A phenylalanine on a loop, with a proline on one side and an arginine on the other, marked the binding site on the target, a CobE/GbiG C-terminal domain-containing protein from Acetobacteraceae. The starting design was a helical minibinder of 64 residues. All structures and binding outcomes described here were predicted by computer, and none was measured.

Target sequence, possibly one domain of the protein: MIVGGLGCRLEASPEAMVEVVKQAIATWGLPHCFAVPPFRARHAAVQAVAQFFSLPVRTVDLLALASAQPRCLTHSERARITMGFGSIAEGCALAALGPQGRLLGARLAGEGVTCAFATRAGRVFSR

Starting binder: QVRRRFRRLLRRLKRMAQNDEFDDSFFAVFAEFRELVNSSGGSSSSSRALMEEFLRELDAALSQ

Predicted starting complex, target first:
């Protein structure tokens, strides 16, 4: 089971998110669902990704997102200051899978958007 | 008192979340809470417990 975590700024374009997710799929394969923080669940970029790929979107609890932060590979000081969490995409992917989740790699980034995939399997693919 | 400020900030965030108001104002209040927790905590476990209580309460409000 692969989960695609998504992060974005308020101003992010739907097109930028679709593009970064295309890059993530080219790198790690098709996810089963996307995972987002609750404060972005209705954002146009998230909805566009769900529609374009015909995949469901889940929201993750803020507590689970916070608990996942120490397991993240990258952290954004801007995201921590502006949205309260330094690793949104990676954190959401891990939060959706629970403590057995493992990142397939560091997040990919576009203009105001981020994407990271995680899996529960005991195998992590290198690039 | 720390507890009074904690409850005031939590109440503001719950109201904004219930109204789908996830803008700069929401995250400014959230940052104020982080500062409150950091300045009042004597240990990292005390700060973590208070933050976890806060997030649990906020998650519950978001589920309504």
């Amino acid at each position: 089971m692969i989960v695609g975590g998504l992060g974005c700024r308020l101003e992010a374009s739907p097109e930028a998110m679709v593009e970064v997710v295309k890059q993530a799929i080219a790198t790690w394969g098709l996810p089963h669902c996307f995972a987002v923080p609750p404060f972005r669940a209705r954002h146009a970029a998230v909805q566009a990704v769900a529609q374009f790929f015909s995949l469901p979107v889940r929201t993750v609890d803020l507590l689970a997102l916070a608990s996942a932060q120490p397991r993240c590979l990258t952290h954004s000081e801007r995201a921590r200051i502006t949205m309260g969490f330094g690793s949104i995409a990676e954190g959401c992917a891990l939060a959706a899978l629970g403590p057995q989740g493992r990142l397939l790699g560091a997040r990919l980034a576009g203009e105001g958007v981020t994407c990271a995939f995680a899996t529960r399997a005991g195998r992590v693919f290198s690039r | 008192q720390v507890r009074r400020r904690f409850r005031r900030l939590l109440r503001r965030l719950k109201r904004m979340a219930q109204n789908d108001e996830f803008d700069d104002s929401f995250f400014a209040v959230f940052a104020e809470f982080r500062e409150l927790v950091n300045s009042s905590g004597g240990s990292s476990s005390s700060s973590r417990a208070l933050m976890e209580e806060f997030l649990r309460e906020l998650d519950a409000a978001l589920s309504q």

In the starting model, the target's Phe39 lay against binder Phe22 and Phe27. The binder's second helix also reached target Gly84 and Phe85, while its third helix ran along target Asp61, Leu62 and Leu63. Each variant was compared with the parent sequence, meaning the best design up to that point. All swaps refer to the binder.

The first variant combined F27M, R34I and S44N, and its predicted effect was positive. In a shifted pose, Met27 kept the contact with target Phe39 and exchanged Thr82 and Met83 for Phe85 and Ile88. Binder Arg34 had hydrogen-bonded to the backbone of target Gly84 but sat near the like-charged Arg80, whereas Ile34 packed on target Ala66 and Gln69. Binder Asp24 also gained a salt bridge to target Arg9, and position 44 stayed off the interface. Relief of charge repulsion may have helped, although no swap was isolated. All three were carried forward.

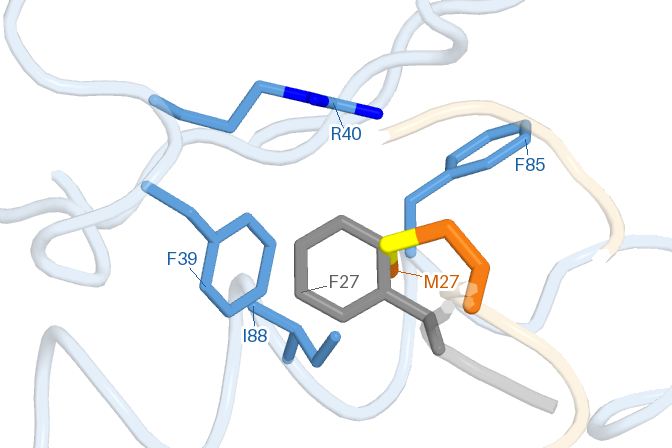
F27M near target Phe39, Phe85 and Ile88, with the old binder laid onto the new pose; the old side chain is gray, the new one orange and target residues blue. Throughout, dashed lines are the polar contacts of just the one model drawn; only those that persist from model to model count as bonds in the text.

With E52Q, L55A and L62R, predicted affinity fell sharply. In the parent sequence, binder Glu52 and Leu55 had packed on target Leu63, with Leu55 also reaching Leu62 and Ala66, while the binder's own Leu62 lay on target Pro38 and Phe39. The variant had no reliable pose and was discarded. Trimming one leucine and putting a charge in place of another plausibly weakened this nonpolar surface.

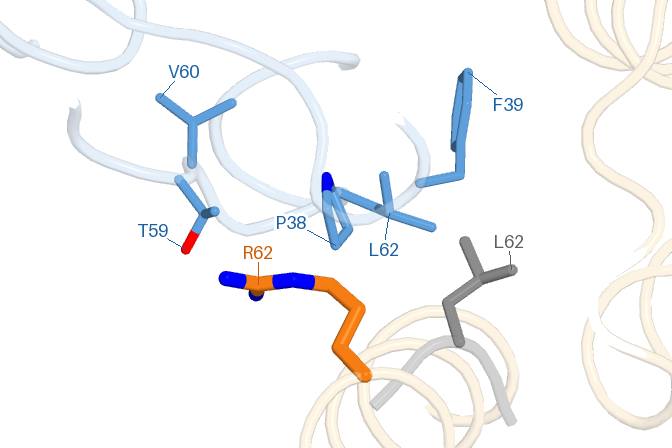
L62R near target Pro38, Phe39 and Leu62, with the variant laid onto the earlier design's pose.

F22Y together with F30L gave a better predicted binder. Tyr22 preserved both the packing on target Phe39 and the hydrogen bond from its own backbone to target Arg40. Phe30 had touched target Phe39, Leu62, Leu65 and Ile88, but the smaller Leu30 touched only Phe39. The binder repositioned, trading the salt bridge from Asp24 to target Arg9 for one from Asp20 to target Arg42. The contacts did not clearly explain the gain. This variant became the parent sequence.

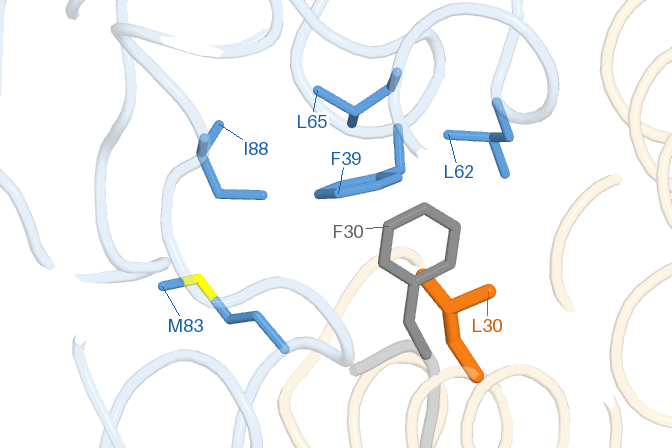
F30L with target Phe39, Leu62, Leu65, Met83 and Ile88.

D59T alone was predicted to be strongly deleterious and was not kept. Although binder Asp59 sat close to the like-charged target Asp61, it also packed there and hydrogen-bonded to the backbone of target Leu62 and Leu63. With threonine, the complex could not be modelled with confidence. In this background, the aspartate's hydrogen bonds may have been worth more than removing its charge.

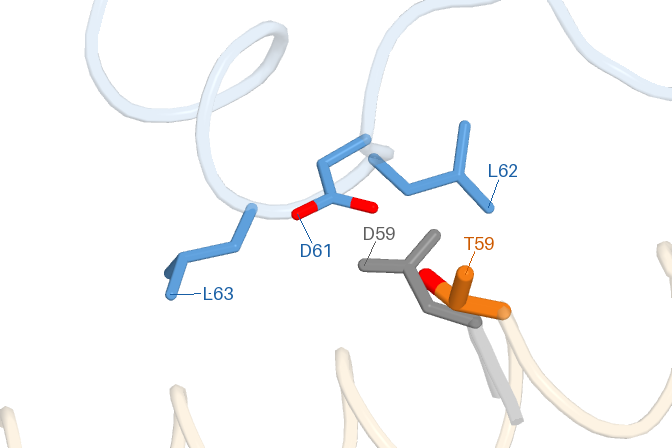
D59T beside target Asp61, Leu62 and Leu63.

The swap V37Y was predicted to be neutral. Binder Val37 had made no consistent contact, and the longer tyrosine reached target Leu63 and Ala66. As the pose adjusted, binder Ile34 moved from target Gly84 and Phe85 to Ala66, and the salt bridge to target Arg9 replaced the one to Arg42. Gains and losses apparently cancelled, and the parent sequence was retained.

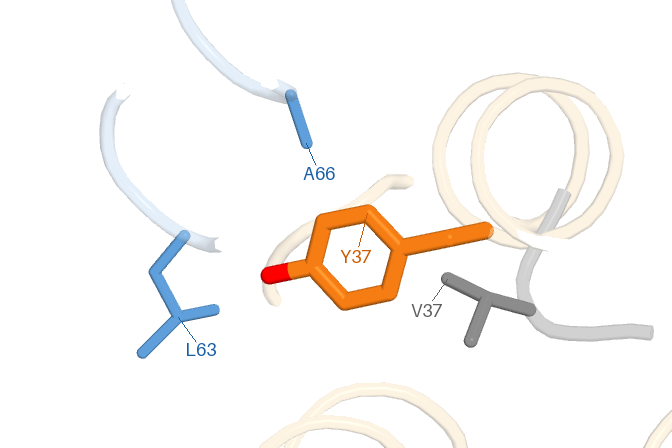
V37Y with target Leu63 and Ala66.

A variant carrying M27L and I34T was a poorer predicted binder and was set aside. Leu27 touched target Phe39 and Met83, as methionine had. Thr34 kept the packing on target Gly84 and Phe85 and added a hydrogen bond to the Gly84 backbone. The contacts therefore offered no clear cause, and the extra hydrogen bond did not translate into a net gain.

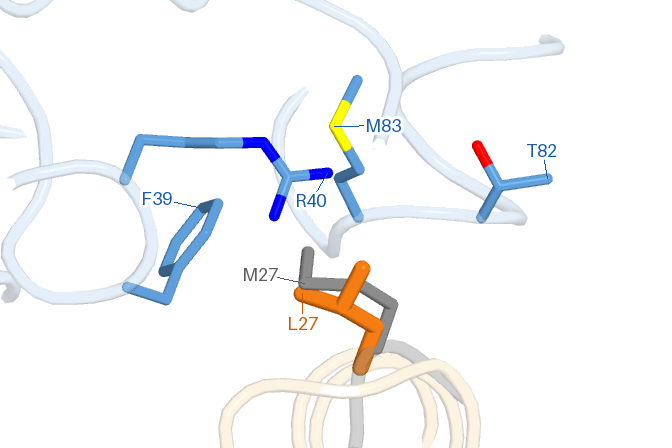
M27L with target Phe39, Arg40, Thr82 and Met83.

Pairing I34N with L55M left predicted affinity essentially unchanged. Asn34 stayed on target Gly84 but lost Phe85, while Met55 spanned target Leu62 and Leu63, where leucine had touched only Leu63 in this pose. One change may have offset the other, so a polar residue at position 34 was not necessarily costly. Neither swap was adopted.

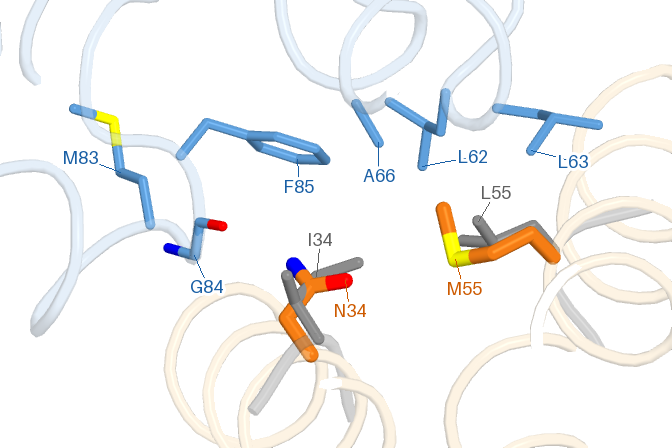
I34N and L55M with target Leu62, Leu63, Ala66, Gly84 and Phe85.

For I34L with R56W, the predicted effect was strongly negative. Binder Ile34 had rested on target Gly84 and Phe85, and Arg56 had only grazed target Leu63. No dependable pose emerged, so the altered branching at position 34 could not be separated from the bulky ring at position 56. The parent sequence stood.

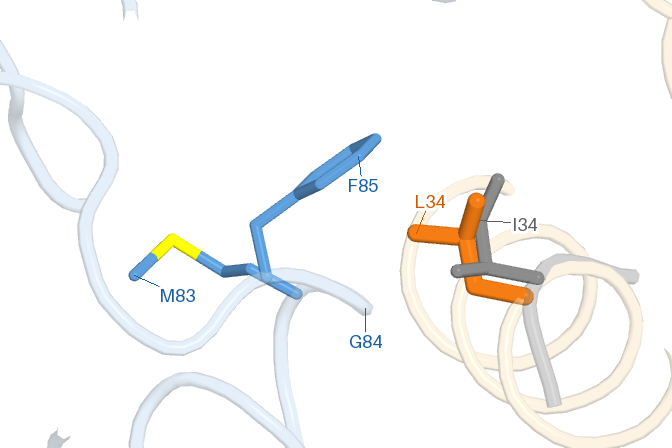
I34L near target Met83, Gly84 and Phe85, with the variant laid onto the earlier design's pose.

The combination of F33A, D59T and L62A was predicted to impair binding severely and was rejected. The binder shifted, and Thr59 lost the aspartate's hydrogen bonds to the target backbone, merely brushing target Pro38. Ala62 packed on target Pro38 and Phe39, where leucine had touched Pro38 and Leu62. Binder Phe33 had no stable target contact, but removing its ring may have loosened the binder's core. D59T had already been costly in this parent sequence, so the two alanines could not be judged individually.

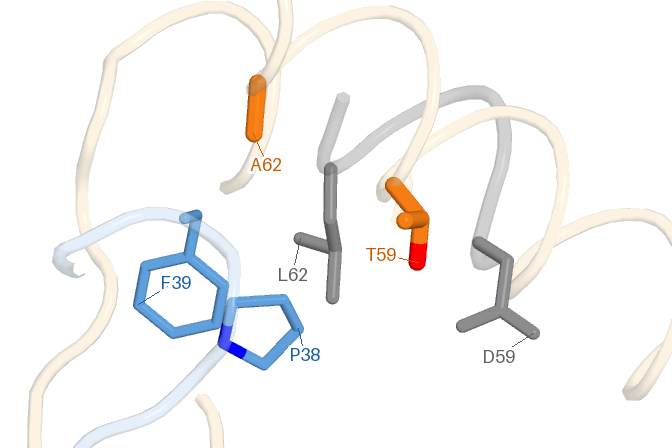
D59T and L62A with target Pro38 and Phe39, the old binder laid onto the new pose.

After the single swap A61I, predicted affinity fell steeply. Neither alanine nor isoleucine at this binder position made lasting contact with the target, yet the pose changed: binder Met27 moved from target Met83 toward Phe85 and Ile88, and Asp20 lost its salt bridge to target Arg42. The effect was presumably indirect, perhaps from a β-branched side chain disturbing the packing of the third helix. Alanine was kept.

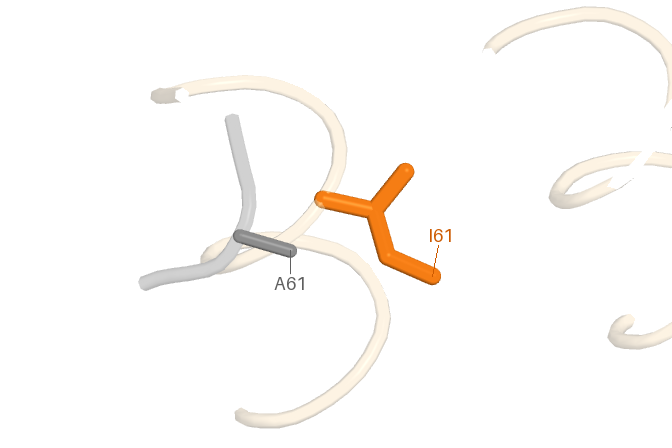
A61I, with no target residue close enough to be drawn.

F26E produced a much poorer predicted binder. The ring of binder Phe26 had packed on target Phe39, and the glutamate variant could not be placed reliably. A carboxylate is an unsuitable substitute in a nonpolar contact between rings, and the result suggested that this contact mattered. Phe26 stayed.

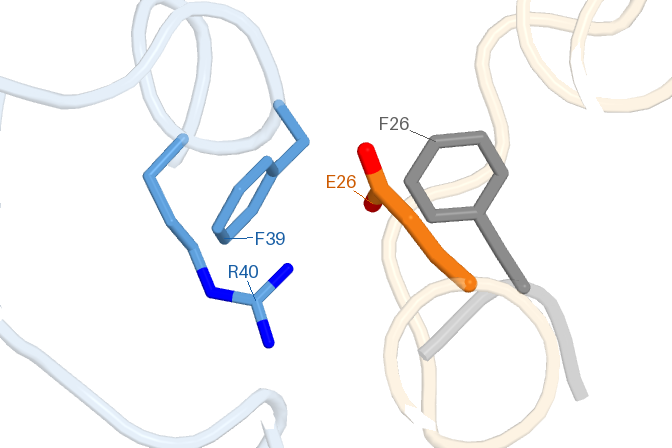
F26E near target Phe39 and Arg40, with the variant laid onto the earlier design's pose.

Y22F and I34T together were predicted to be highly deleterious, and both were dropped. Phe22 reproduced the tyrosine's contacts with target Phe39 and Arg40. Thr34 again hydrogen-bonded to the backbone of target Gly84, but this time lost Phe85. These small differences hardly accounted for so large a decline, although both variants containing Thr34 had now fared worse than the parent sequence.

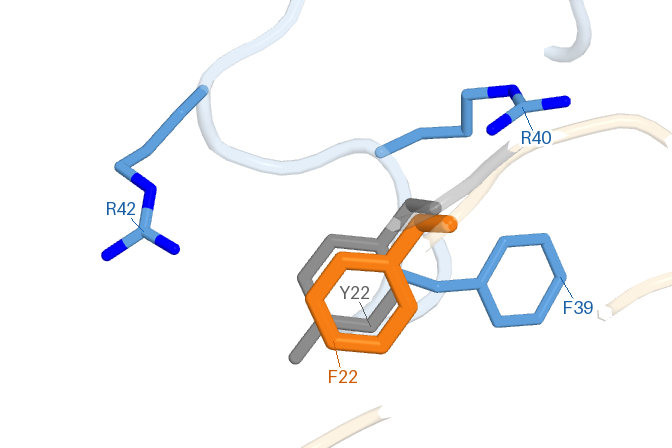
Y22F with target Phe39, Arg40 and Arg42.

When V37Y and D59T were combined, they were predicted to improve binding. Tyr37 packed on target Leu63 and Ala66, and the pose shifted much as it had with V37Y alone, restoring the salt bridge from binder Asp24 to target Arg9. Thr59 packed on target Asp61 without a like charge and kept the hydrogen bond to the Leu62 backbone, though not the one to Leu63. In the same parent sequence, V37Y alone had been neutral and D59T alone very unfavorable, so the benefit depended on the pair. The tyrosine may have steadied a pose in which threonine could serve. Both swaps were carried forward.

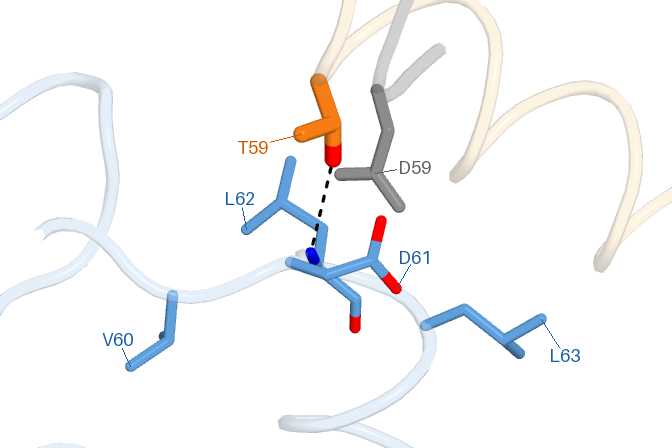
D59T with target Val60, Asp61, Leu62 and Leu63.

In this new background, L62A was predicted to be beneficial and entered the parent sequence. Binder Ala62 kept the leucine's packing on target Pro38 and Phe39, and the backbone of binder Gln64 gained a hydrogen bond to target Arg42. The smaller side chain may have let the end of the helix settle closer. The same swap had earlier appeared in a much poorer predicted binder, but with F33A and without Tyr37.

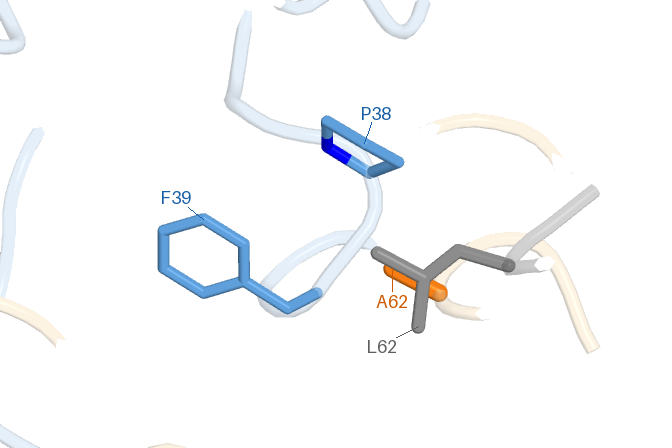
L62A with target Pro38 and Phe39.

The swaps S39E, G42P and S45P had a neutral predicted effect and were not retained. These binder positions lay in and around the link between the second and third helices, and none engaged the target consistently before or after. That distance from the interface probably explained the tolerance for a new charge and two prolines.

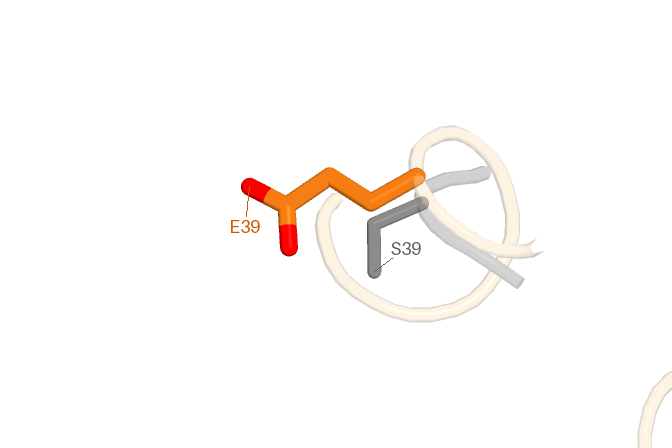
S39E, with no target residue near enough to be shown.

Introducing F26N, A31R and A62P was predicted to impair binding greatly, and the variant was abandoned. No credible pose remained, and each swap was a possible cause. Asn26 removed a ring that had packed on target Phe39. Arg31 placed a long, charged side chain where alanine had just reached target Gly84, and Pro62 risked distorting the helix where it met target Pro38 and Phe39.

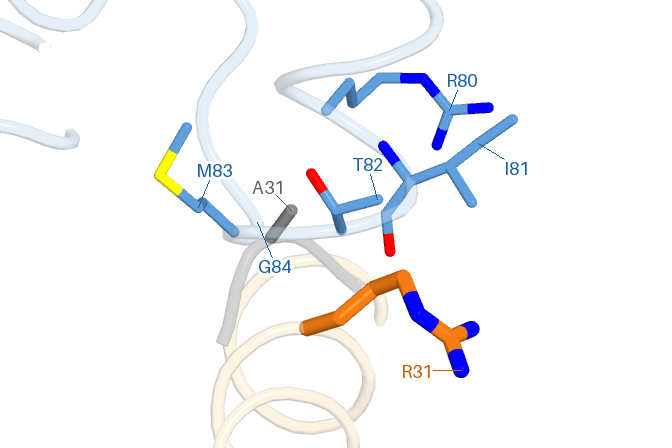
A31R with target Arg80, Thr82, Met83 and Gly84.

With Y22F on its own, predicted affinity fell. Phenylalanine kept the packing on target Phe39 and the backbone hydrogen bond to Arg40, and binder Asp24 even gained a salt bridge to target Arg40 and a hydrogen bond to the Leu10 backbone. The contacts did not reveal why the hydroxyl was favored, but the direction agreed with both earlier comparisons at this position. Tyr22 remained.

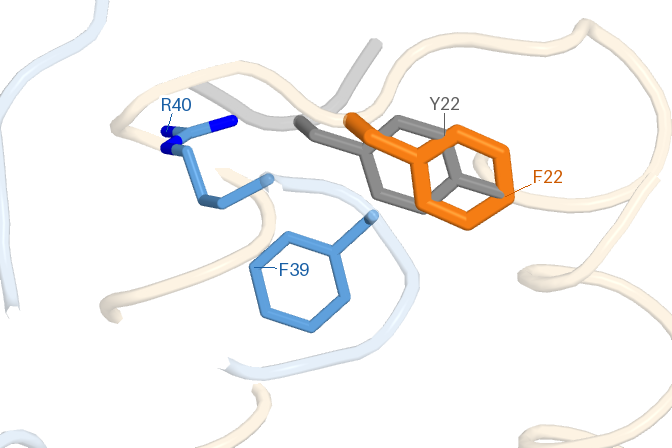
Y22F beside target Phe39 and Arg40.

L58I made a far poorer predicted binder and was discarded. Both isomers packed on target Leu62, so no lost contact explained the result. Isoleucine branches closer to the backbone and suits helices less well than leucine, which may have compromised the fit.

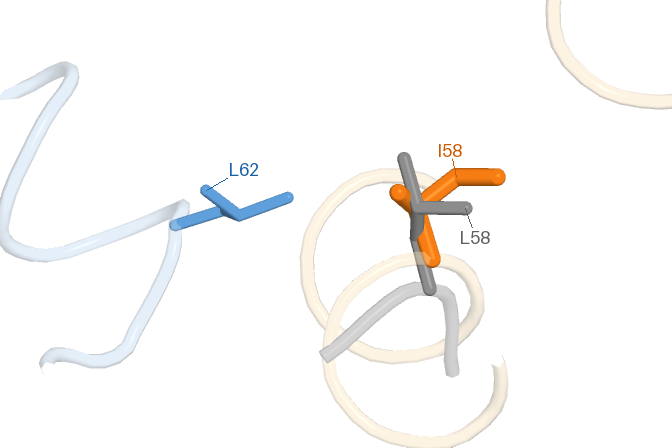
L58I with target Leu62.

For the variant with A31R, L55K and A62E, the predicted effect was markedly negative, and the parent sequence was kept. The swaps put charges at positions that had faced target Gly84, Leu62 and Leu63, and Pro38 and Phe39, respectively. The binding pose became uncertain. The cost of burying charge against these nonpolar surfaces was a likely reason, though it could not be assigned to one swap.

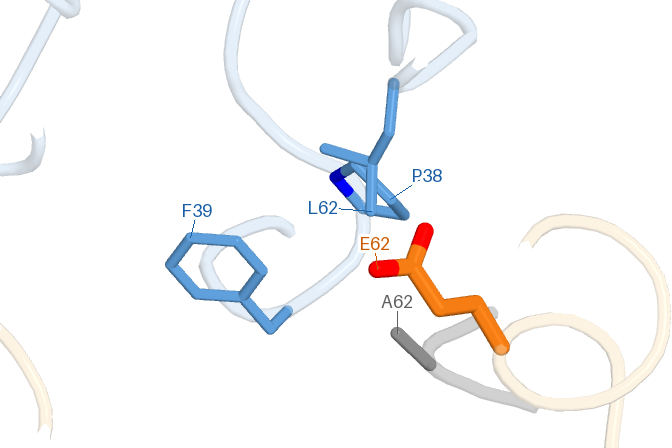
A62E near target Pro38, Phe39 and Leu62, with the variant laid onto the earlier design's pose.

The best design overall carried F22Y, F27M, F30L, R34I, V37Y, S44N, D59T and L62A. It was a far better predicted binder than the starting design, and its interface was modelled with confidence.

Final binder: QVRRRFRRLLRRLKRMAQNDEYDDSFMAVLAEFIELYNSSGGSNSSSRALMEEFLRELTAAASQ

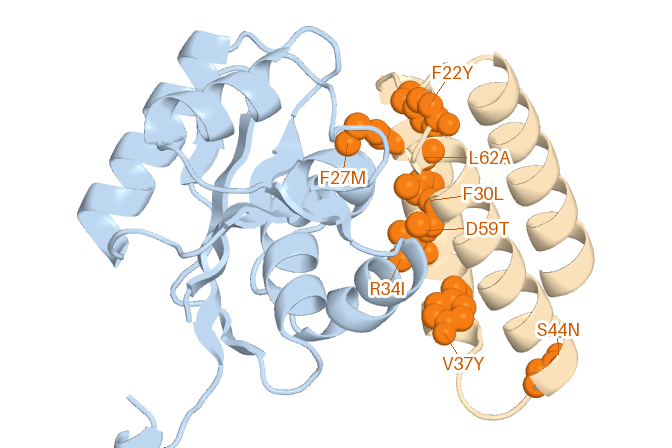
The whole final complex, with the target pale blue, the binder pale orange and the side chains that differ from the start as orange spheres.

Taken together, the predictions favored surrounding target Phe39 with aromatic and aliphatic side chains, supplied by binder Tyr22, Phe26, Met27, Leu30 and Ala62. Single swaps supported tyrosine over phenylalanine at position 22, phenylalanine over glutamate at 26 and alanine over leucine at 62. On the target's Leu62, Leu63 and Ala66, the predictions favored nonpolar packing from binder Ile34, Leu55 and specifically leucine at 58, along with Tyr37 and the uncharged hydrogen-bonding Thr59 as a pair. Polar contacts lined the rim, including salt bridges from binder Asp24 and Glu35 to target Arg9 and Arg80 and a hydrogen bond from binder Asn38 to the target's Ala66 backbone, though these residues were never varied.

The predictions disfavored Thr59 without Tyr37, and isoleucine at binder position 58 or 61. On the weaker evidence of combined swaps, they also argued against threonine at 34, arginine at 31, charge at 55, and charge or proline at 62. The best predicted fit was a largely nonpolar face over target Phe39, Leu62 and Leu63, with charges kept to its edges.